# Shaping a nanobody against ribosomal protein S17

Target, 30S ribosomal protein S17 from a Thermoproteota archaeon: MSSAERPKYEVKVIRLERAVRTRKEVKEKVKEMLGSSVVRKFSKDAVDCPVLGKRVSFVECYVCPNFIRRFKGVVHCRGEPISSSEE

Starting nanobody: ELQLVESGGGLVQAGGSLTVSCAASGFSSNIEYIGWSRQAPGKERELVAMIMDDGELRYADTVEGRFTISRDNAKNTLYLQMNSLKPEDTAMYYCVALERYRRRGRSIFRKYWGQGTQVTVSG

Computed backbone of the complex, before any changes:
Amino acid sequence: MSSAERPKYEVKVIRLERAVRTRKEVKEKVKEMLGSSVVRKFSKDAVDCPVLGKRVSFVECYVCPNFIRRFKGVVHCRGEPISSSEE
Amino acid sequence: ELQLVESGGGLVQAGGSLTVSCAASGFSSNIEYIGWSRQAPGKERELVAMIMDDGELRYADTVEGRFTISRDNAKNTLYLQMNSLKPEDTAMYYCVALERYRRRGRSIFRKYWGQGTQVTVSG
């Protein structure tokens, strides 16, 4: 059905012992969308982003245009080049 | 266009239970979640429960274990069952949905709100 888009990458969500740094503006945007309790629950989640070649917080991954869905601890990612920083 | 209409609010004693409903129409395939937000007097809105597009249920810490969100797809109705109610749960309860769609390689988010239904917990 809808959102049947096939991901280029399936990236495991990694649970860390400490909260992962997230840009303030992104954190506030996701808090508005998902609520502060949900943001807090995911604050220690990260992914090793195959497009950027580095670890990023799940919260930052969620707002990325490549984000398709999170399913059973795995992020489905379109894997397209990231055209810088714009929302 | 997605329309959300809440009902079922009222006055209830502390420790009691109440279920509020949201009739939803005009769904699109781009709905990221549908859920419930509340606003207590003098406070900011708080997203308390949601059903994600994959069916996963999520709750705010303040209500987890006491509130249960559910959906009846045949009736296009969302429910919030509230148990063990406290005076602090007194608020206007809004049905809310988040639409997420992609346009020209960008993620666009749009939030839809109902008019709200009042829940008052006394004692």
């Amino acid at each position: 059905m809808s959102s049947a888009e096939r991901p280029k990458y399936e990236v495991k969500v990694i649970r860390l012992e400490r909260a992962v740094r997230t840009r303030k503006e992104v954190k506030e945007k996701v808090k508005e969308m998902l609520g502060s309790s949900v943001v807090r629950k995911f604050s220690k989640d990260a992914v090793d982003c195959p497009v950027l070649g580095k670890r990023v917080s799940f919260v930052e991954c969620y707002v990325c245009p490549n984000f398709i869905r999170r399913f059973k601890g795995v992020v489905h990612c379109r894997g397209e080049p990231i055209s810088s920083s714009e929302e | 266009e997605l329309q959300l209409v809440e009902s079922g609010g009222g006055l209830v004693q502390a420790g009691g239970s109440l279920t509020v409903s949201c009739a939803a129409s005009g769904f699109s395939s781009n709905i990221e979640y549908i859920g419930w937000s509340r606003q207590a007097p003098g406070k900011e809105r708080e997203l308390v429960a949601m059903i994600m597009d994959d069916g996963e249920l999520r709750y705010a810490d303040t209500v987890e274990g006491r509130f249960t969100i559910s959906r009846d797809n045949a009736k296009n109705t969302l429910y919030l069952q509230m148990n063990s109610l406290k005076p602090e749960d007194t608020a206007m309860y809004y049905c809310v949905a988040l639409e997420r769609y992609r346009r020209r390689g960008r993620s666009i988010f749009r939030k839809y709100w109902g008019q709200g239904t009042q829940v008052t917990v006394s004692g």

The site on the target combined a hydrophobic helical patch (Met33, Leu34, Val38, Phe42), a stretch from Tyr62 to Phe67, and a strand carrying Arg69, Arg70 and Phe71. The nanobody reached it with all three CDRs and some framework residues. Numbering is sequential along each chain and follows no antibody scheme.

All structures and outcomes here were predicted by computation, with no experimental testing. Each candidate was built on, and compared with, the best design so far, called the reference.

## The CDR3 and CDR1 loops

The first candidate, R100L in CDR3, was predicted to bind worse. The binder's Arg100 had hydrogen-bonded to the backbone of target Tyr62 and Cys64 while resting against Phe67. A leucine side chain cannot donate such bonds, a plausible cause, although the candidate could not be placed reliably enough to inspect its contacts. Arginine stayed.

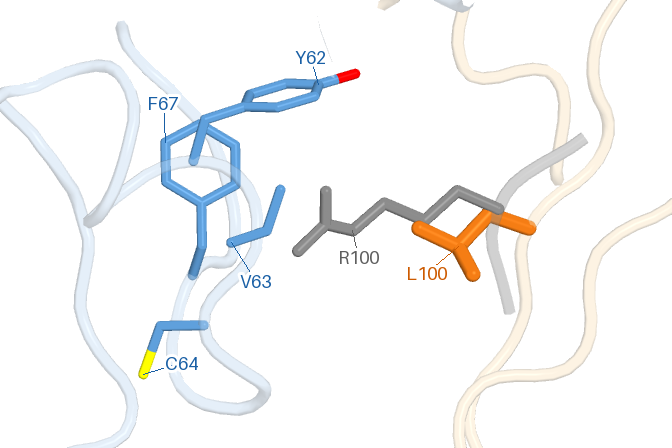
R100L laid onto the reference pose, with the old side chain in gray, the new one in orange, and target Tyr62, Cys64 and Phe67 in blue. Throughout, dashed lines are the polar contacts of just the one model drawn; the description keeps to bonds found in a majority of the models.

S29D, in CDR1, left predicted binding about the same. Serine had only grazed target Ser2, whereas aspartate formed a backbone-to-backbone hydrogen bond with it. That bond made no use of the new carboxylate, and the substitution was not kept.

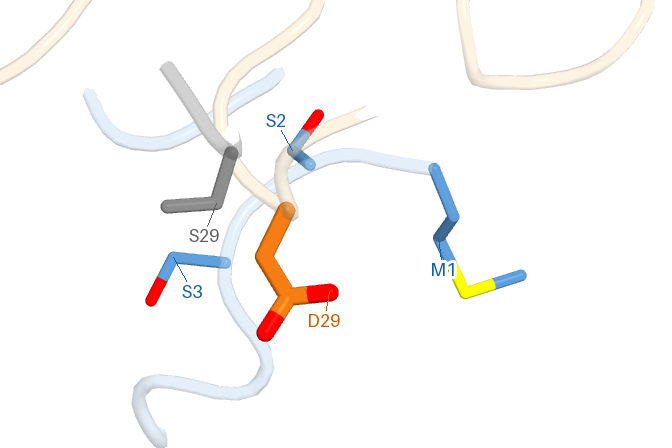
S29D beside target Met1, Ser2 and Ser3.

## Around the target's strand and Tyr62

With D54S in CDR2, the nanobody was predicted to bind far better. Both aspartate and serine lay against target Phe71, so the contacts alone did not explain the gain. One reading is that a small, neutral residue was easier to accommodate beside the aromatic ring than a carboxylate, which is costly to strip of water. This candidate became the reference.

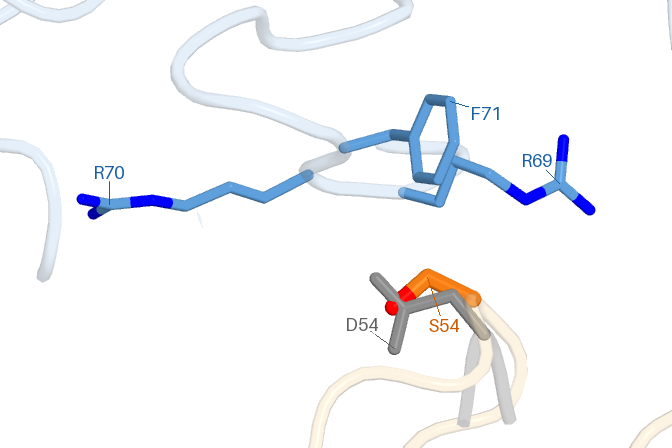
D54S with target Arg69, Arg70 and Phe71.

The CDR1 substitution E32R made predicted binding far worse and was discarded. The binder's Glu32 had both hydrogen-bonded to and packed against target Tyr62; arginine bonded to the backbone of target Ile68 instead. Binder Arg100 also traded its bond to the Tyr62 backbone for bonds at Pro65 and Phe67, and binder Ser54 left Phe71. The longer, oppositely charged side chain seemed to disturb several contacts at once.

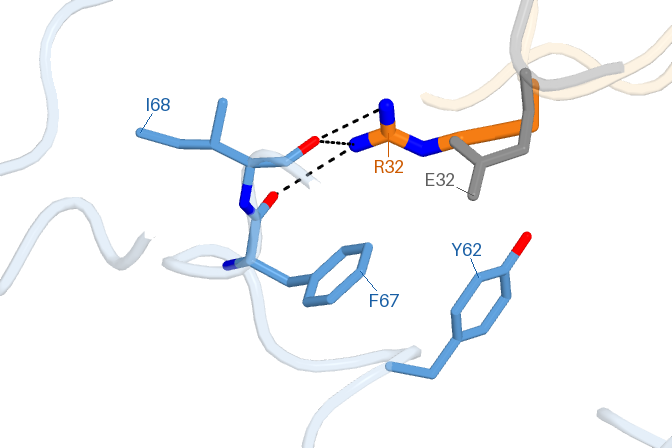
E32R near target Tyr62, Phe67 and Ile68.

A candidate combining D53W and S54Y in CDR2 with F109Y in CDR3 was predicted to bind far worse. In the reference, binder Asp53 formed a salt bridge with target Arg69, Ser54 touched target Phe71, and Phe109 lay against target Lys29, Met33 and Tyr62. No dependable pose emerged for the candidate. Losing the salt bridge or crowding the strand may have hurt, but the three effects could not be separated, and none of the substitutions was kept.

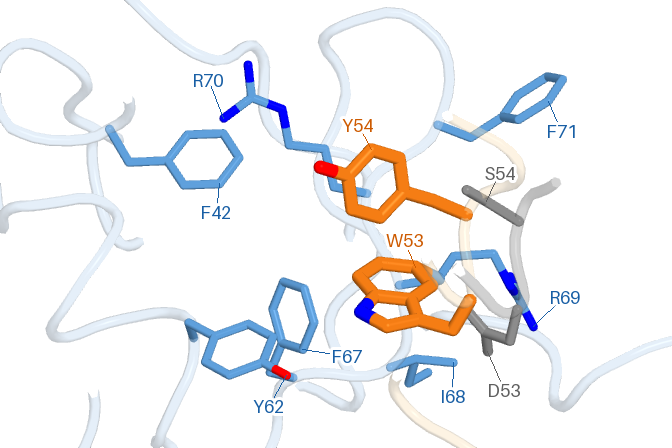
D53W and S54Y with target Phe42, Tyr62 and Phe67 through Phe71.

## Near the target's Pro65 and helical patch

G105L, in CDR3, was predicted to bind far worse. Glycine had made only glancing contact with target Pro65, and the leucine candidate could not be positioned with confidence, so contacts offered little explanation. A branched, hydrophobic side chain may have suited this part of the loop poorly. The reference kept glycine.

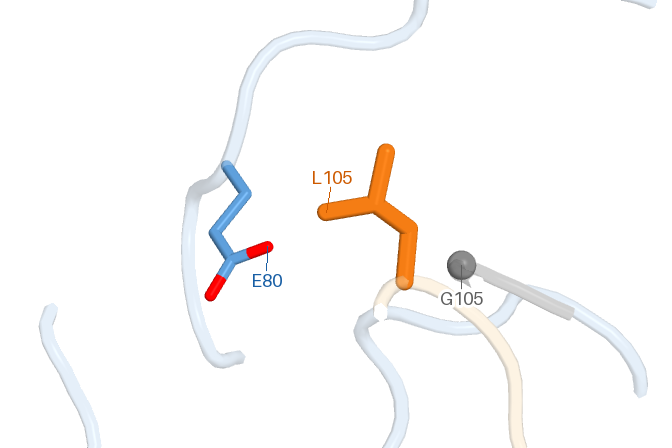
G105L laid onto the reference pose, with target Glu80.

The next candidate carried R58Q in CDR2 and was predicted to bind better. Arginine had packed against target Val38 and Phe42, but it also held a positive charge close to target Arg70. Glutamine retained the Val38 contact without that charge, so relief of repulsion was a likely reason for the gain. R58Q joined D54S in the reference.

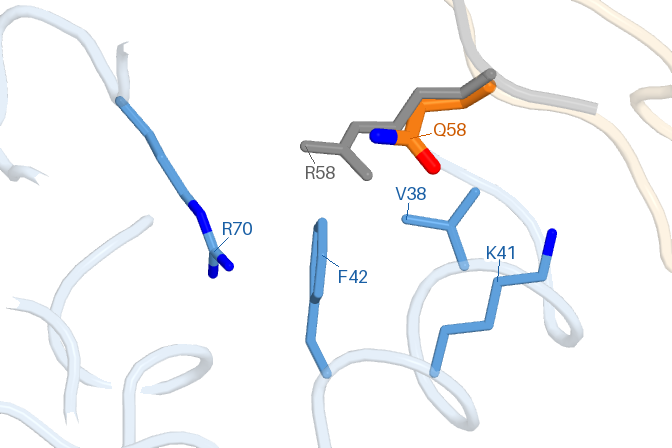
R58Q among target Val38, Lys41, Phe42 and Arg70.

## Across Tyr62, Leu34 and the strand of the target

Together, E32D in CDR1 and Y101R and S107A in CDR3 gave a candidate predicted to bind better. The binder's shorter Asp32 preserved the hydrogen bond and packing with target Tyr62. Position 101 had no lasting target contact before or after. Alanine at 107 gave up serine's bond to the backbone of target Cys64 and only brushed that region.

Elsewhere, binder Ser54 gained a bond to the backbone of target Arg70, while binder Phe109 lost contact with Tyr62. No single substitution could be credited, and all three were carried forward.

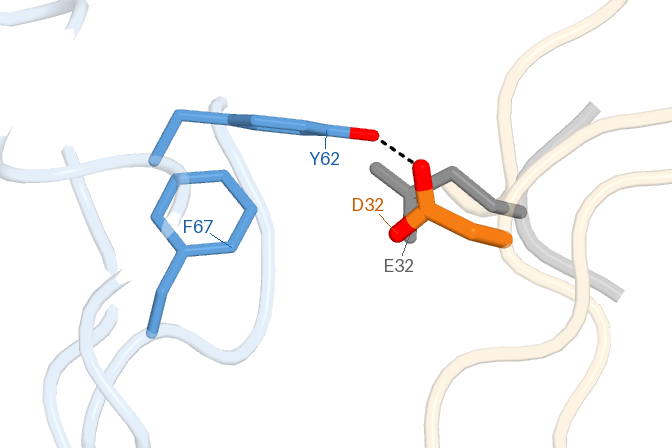
E32D beside target Tyr62 and Phe67.

M52F in CDR2 made no appreciable difference to predicted binding. Phenylalanine settled against target Leu34, which methionine had scarcely reached. The binder already covered that leucine with other residues, so perhaps another hydrophobic contact had little to add. Methionine was retained.

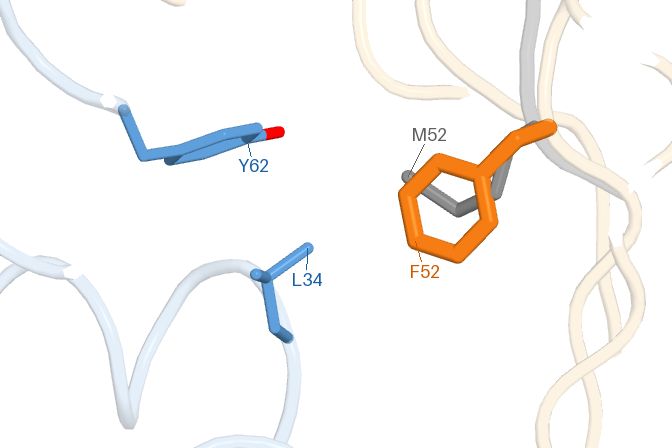
M52F with target Leu34 and Tyr62.

Three CDR2 substitutions, D53F, S54D and Q58F, were jointly predicted to bind worse. Binder Phe53 had no stable target contact, whereas aspartate had supplied the salt bridge to Arg69 and hydrogen bonds to Ser2. Binder Asp54 still touched Phe71 but lacked serine's bond to the Arg70 backbone. Phe58 made fuller contact with the target helix than glutamine had, at Ser37, Val38 and Lys41.

Other contacts shifted too: binder Glu56 gained a salt bridge to Arg70, while Tyr33 and Met50 lost packing on target Met33 and Leu34, respectively. The result agreed with the earlier preference for serine over aspartate at 54, without isolating it. The reference stood.

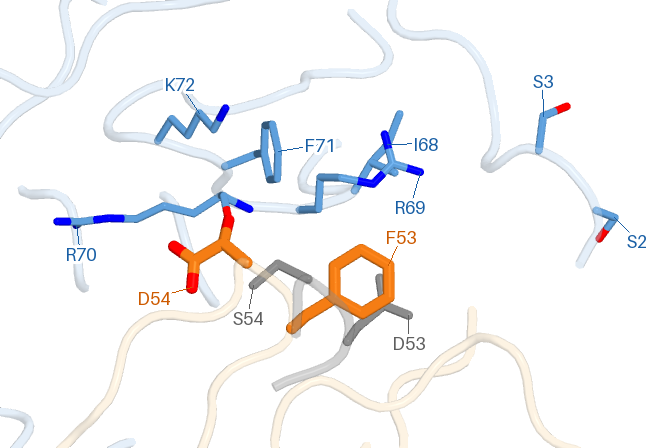
D53F and S54D with target Ser2, Arg69, Arg70 and Phe71.

## Toward the target's two termini

S29D was tried again on the updated reference, and the candidate was predicted to bind about equally well. Serine now had no consistent target contact, and aspartate used its backbone to bond with target Ser2. Chain ends are often mobile, which might explain why this contact counted for little in either background. Serine remained.

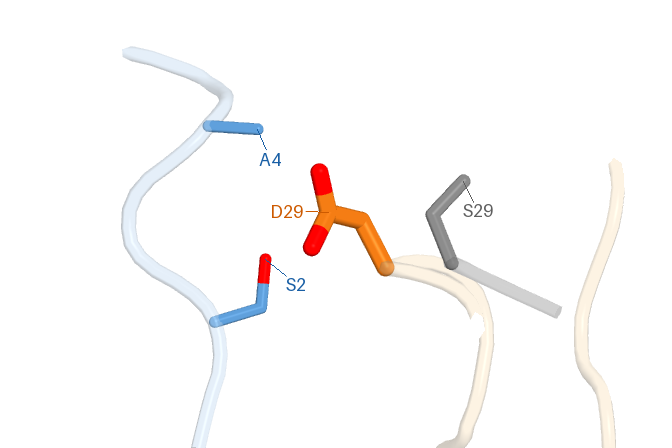
S29D near target Ser2 and Ala4.

Predicted binding held roughly steady with R102K in CDR3. Lysine kept the salt bridge to target Glu80 and the packing against target Pro65 and Arg78. It lost arginine's hydrogen bond to the Pro65 backbone, but also avoided the close approach to Arg78's positive charge. Those changes may have offset each other, and the substitution was not adopted.

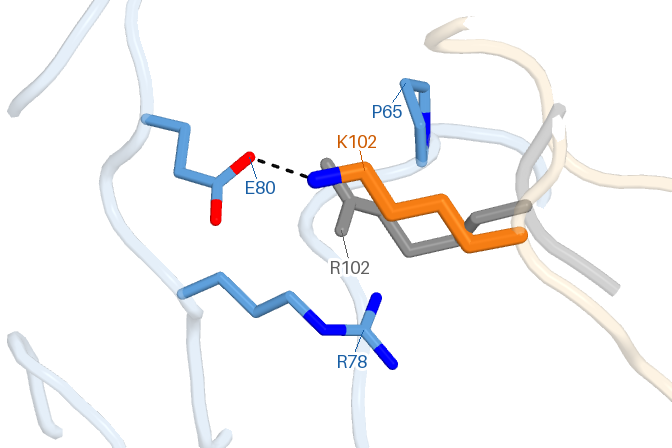
R102K with target Pro65, Arg78 and Glu80.

The CDR3 candidate G105R was predicted to bind much like the reference, which stayed in place. Where glycine had skimmed target Pro65, arginine leaned on Glu86 in the target's tail, and binder Ala107 gained a backbone bond with target Val63. Position 105 evidently did not require glycine. Leucine's earlier penalty therefore more likely reflected its shape or hydrophobicity than the mere presence of a side chain.

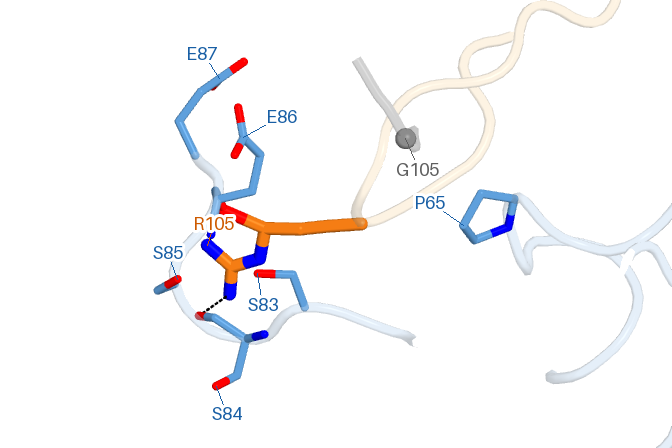
G105R with the earlier binder laid onto the new pose, showing target Pro65 and Ser83 through Glu87.

## CDR2 at the strand and the flanks of CDR3

S54G in CDR2 was predicted to bind better and became the reference. Glycine surrendered serine's bond to the target Arg70 backbone and most of its contact with Phe71. Its binder neighbors gained, however: Met52 packed against target Phe42, Asp53 against Arg69, and Glu56 formed a salt bridge with Arg70. Some packing on target Met33 and Gly35 was lost. Removing the side chain may have let the loop fit the strand better as a whole.

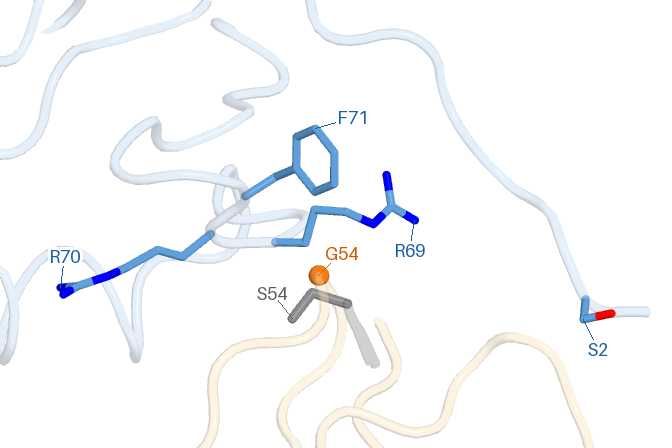
S54G beside target Arg69, Arg70 and Phe71.

Combining D53S and G54E in CDR2 with L98I in CDR3 made predicted binding far worse. Binder Ser53 bonded to the target Arg70 backbone, but the salt bridge to Arg69 was gone. Glu54 pressed against target Arg69 and Phe71, and Ile98 touched target Leu34 as well as leucine's partner, Met33.

Meanwhile, binder Leu47 and Met50 came off Leu34, and Tyr33 lost its bond to the target Met33 backbone. A lost salt bridge, a large acid at 54 and a rearranged hydrophobic patch were all possible causes. The whole set was dropped.

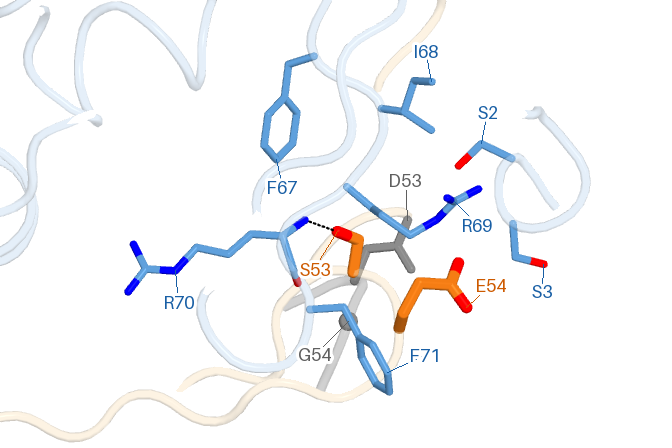
G54E and D53S with target Ser2, Ser3 and Phe67 through Phe71.

With A107V in CDR3, predicted binding was essentially unchanged. Valine rested on target Pro65, which alanine had only brushed, and binder Phe109 regained contact with target Tyr62. The extra packing brought no clear benefit, so alanine stayed.

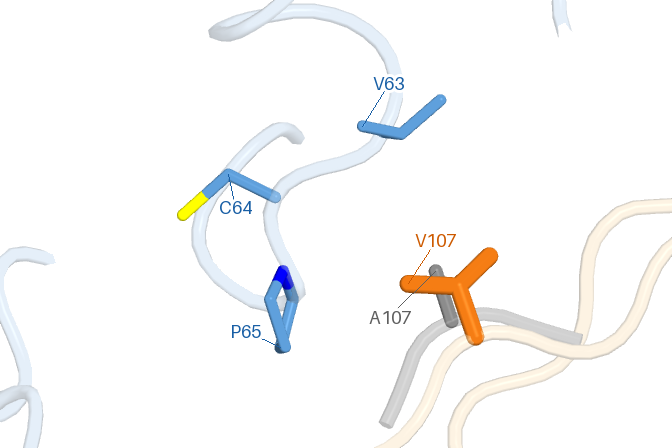
A107V near target Val63, Cys64 and Pro65.

## What the target wants from a binder

The best design was the S54G candidate, which carried E32D, D54G, R58Q, Y101R and S107A relative to the start. It was predicted to bind far better than the starting nanobody, and its interface was modelled with confidence.

Final nanobody: ELQLVESGGGLVQAGGSLTVSCAASGFSSNIDYIGWSRQAPGKERELVAMIMDGGELQYADTVEGRFTISRDNAKNTLYLQMNSLKPEDTAMYYCVALERRRRRGRAIFRKYWGQGTQVTVSG

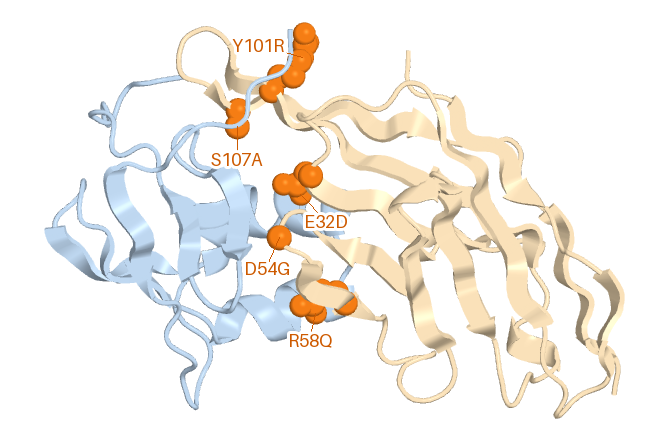
The final complex, with the target in pale blue, the binder in pale orange and side chains that differ from the start as orange spheres.

The predictions favored hydrophobic cover for the target's helical patch: binder Tyr33, Leu47 and Met50 on Leu34, Leu98 and Phe109 on Met33, and Met52 on Phe42. At target Tyr62, they favored an acid at binder position 32 and an arginine at 100 able to bond to the backbone. Salt bridges completed the modelled interface, pairing binder Asp53, Glu56 and Asp61 with target Arg69, Arg70 and Arg40, and either arginine or lysine at 102 with target Glu80.

The clearest predicted gains came from a very small, uncharged residue at binder position 54, preferably glycine, and neutral glutamine at 58. The predictions argued against arginine at 32 and leucine at 100 or 105. Replacing Asp53 also looked risky, though it was only tried in combinations. Extra contacts from positions 29, 52, 105 and 107 earned little, so the predictions favored easing poor fit and charge conflict in CDR2 over simply touching more of the target.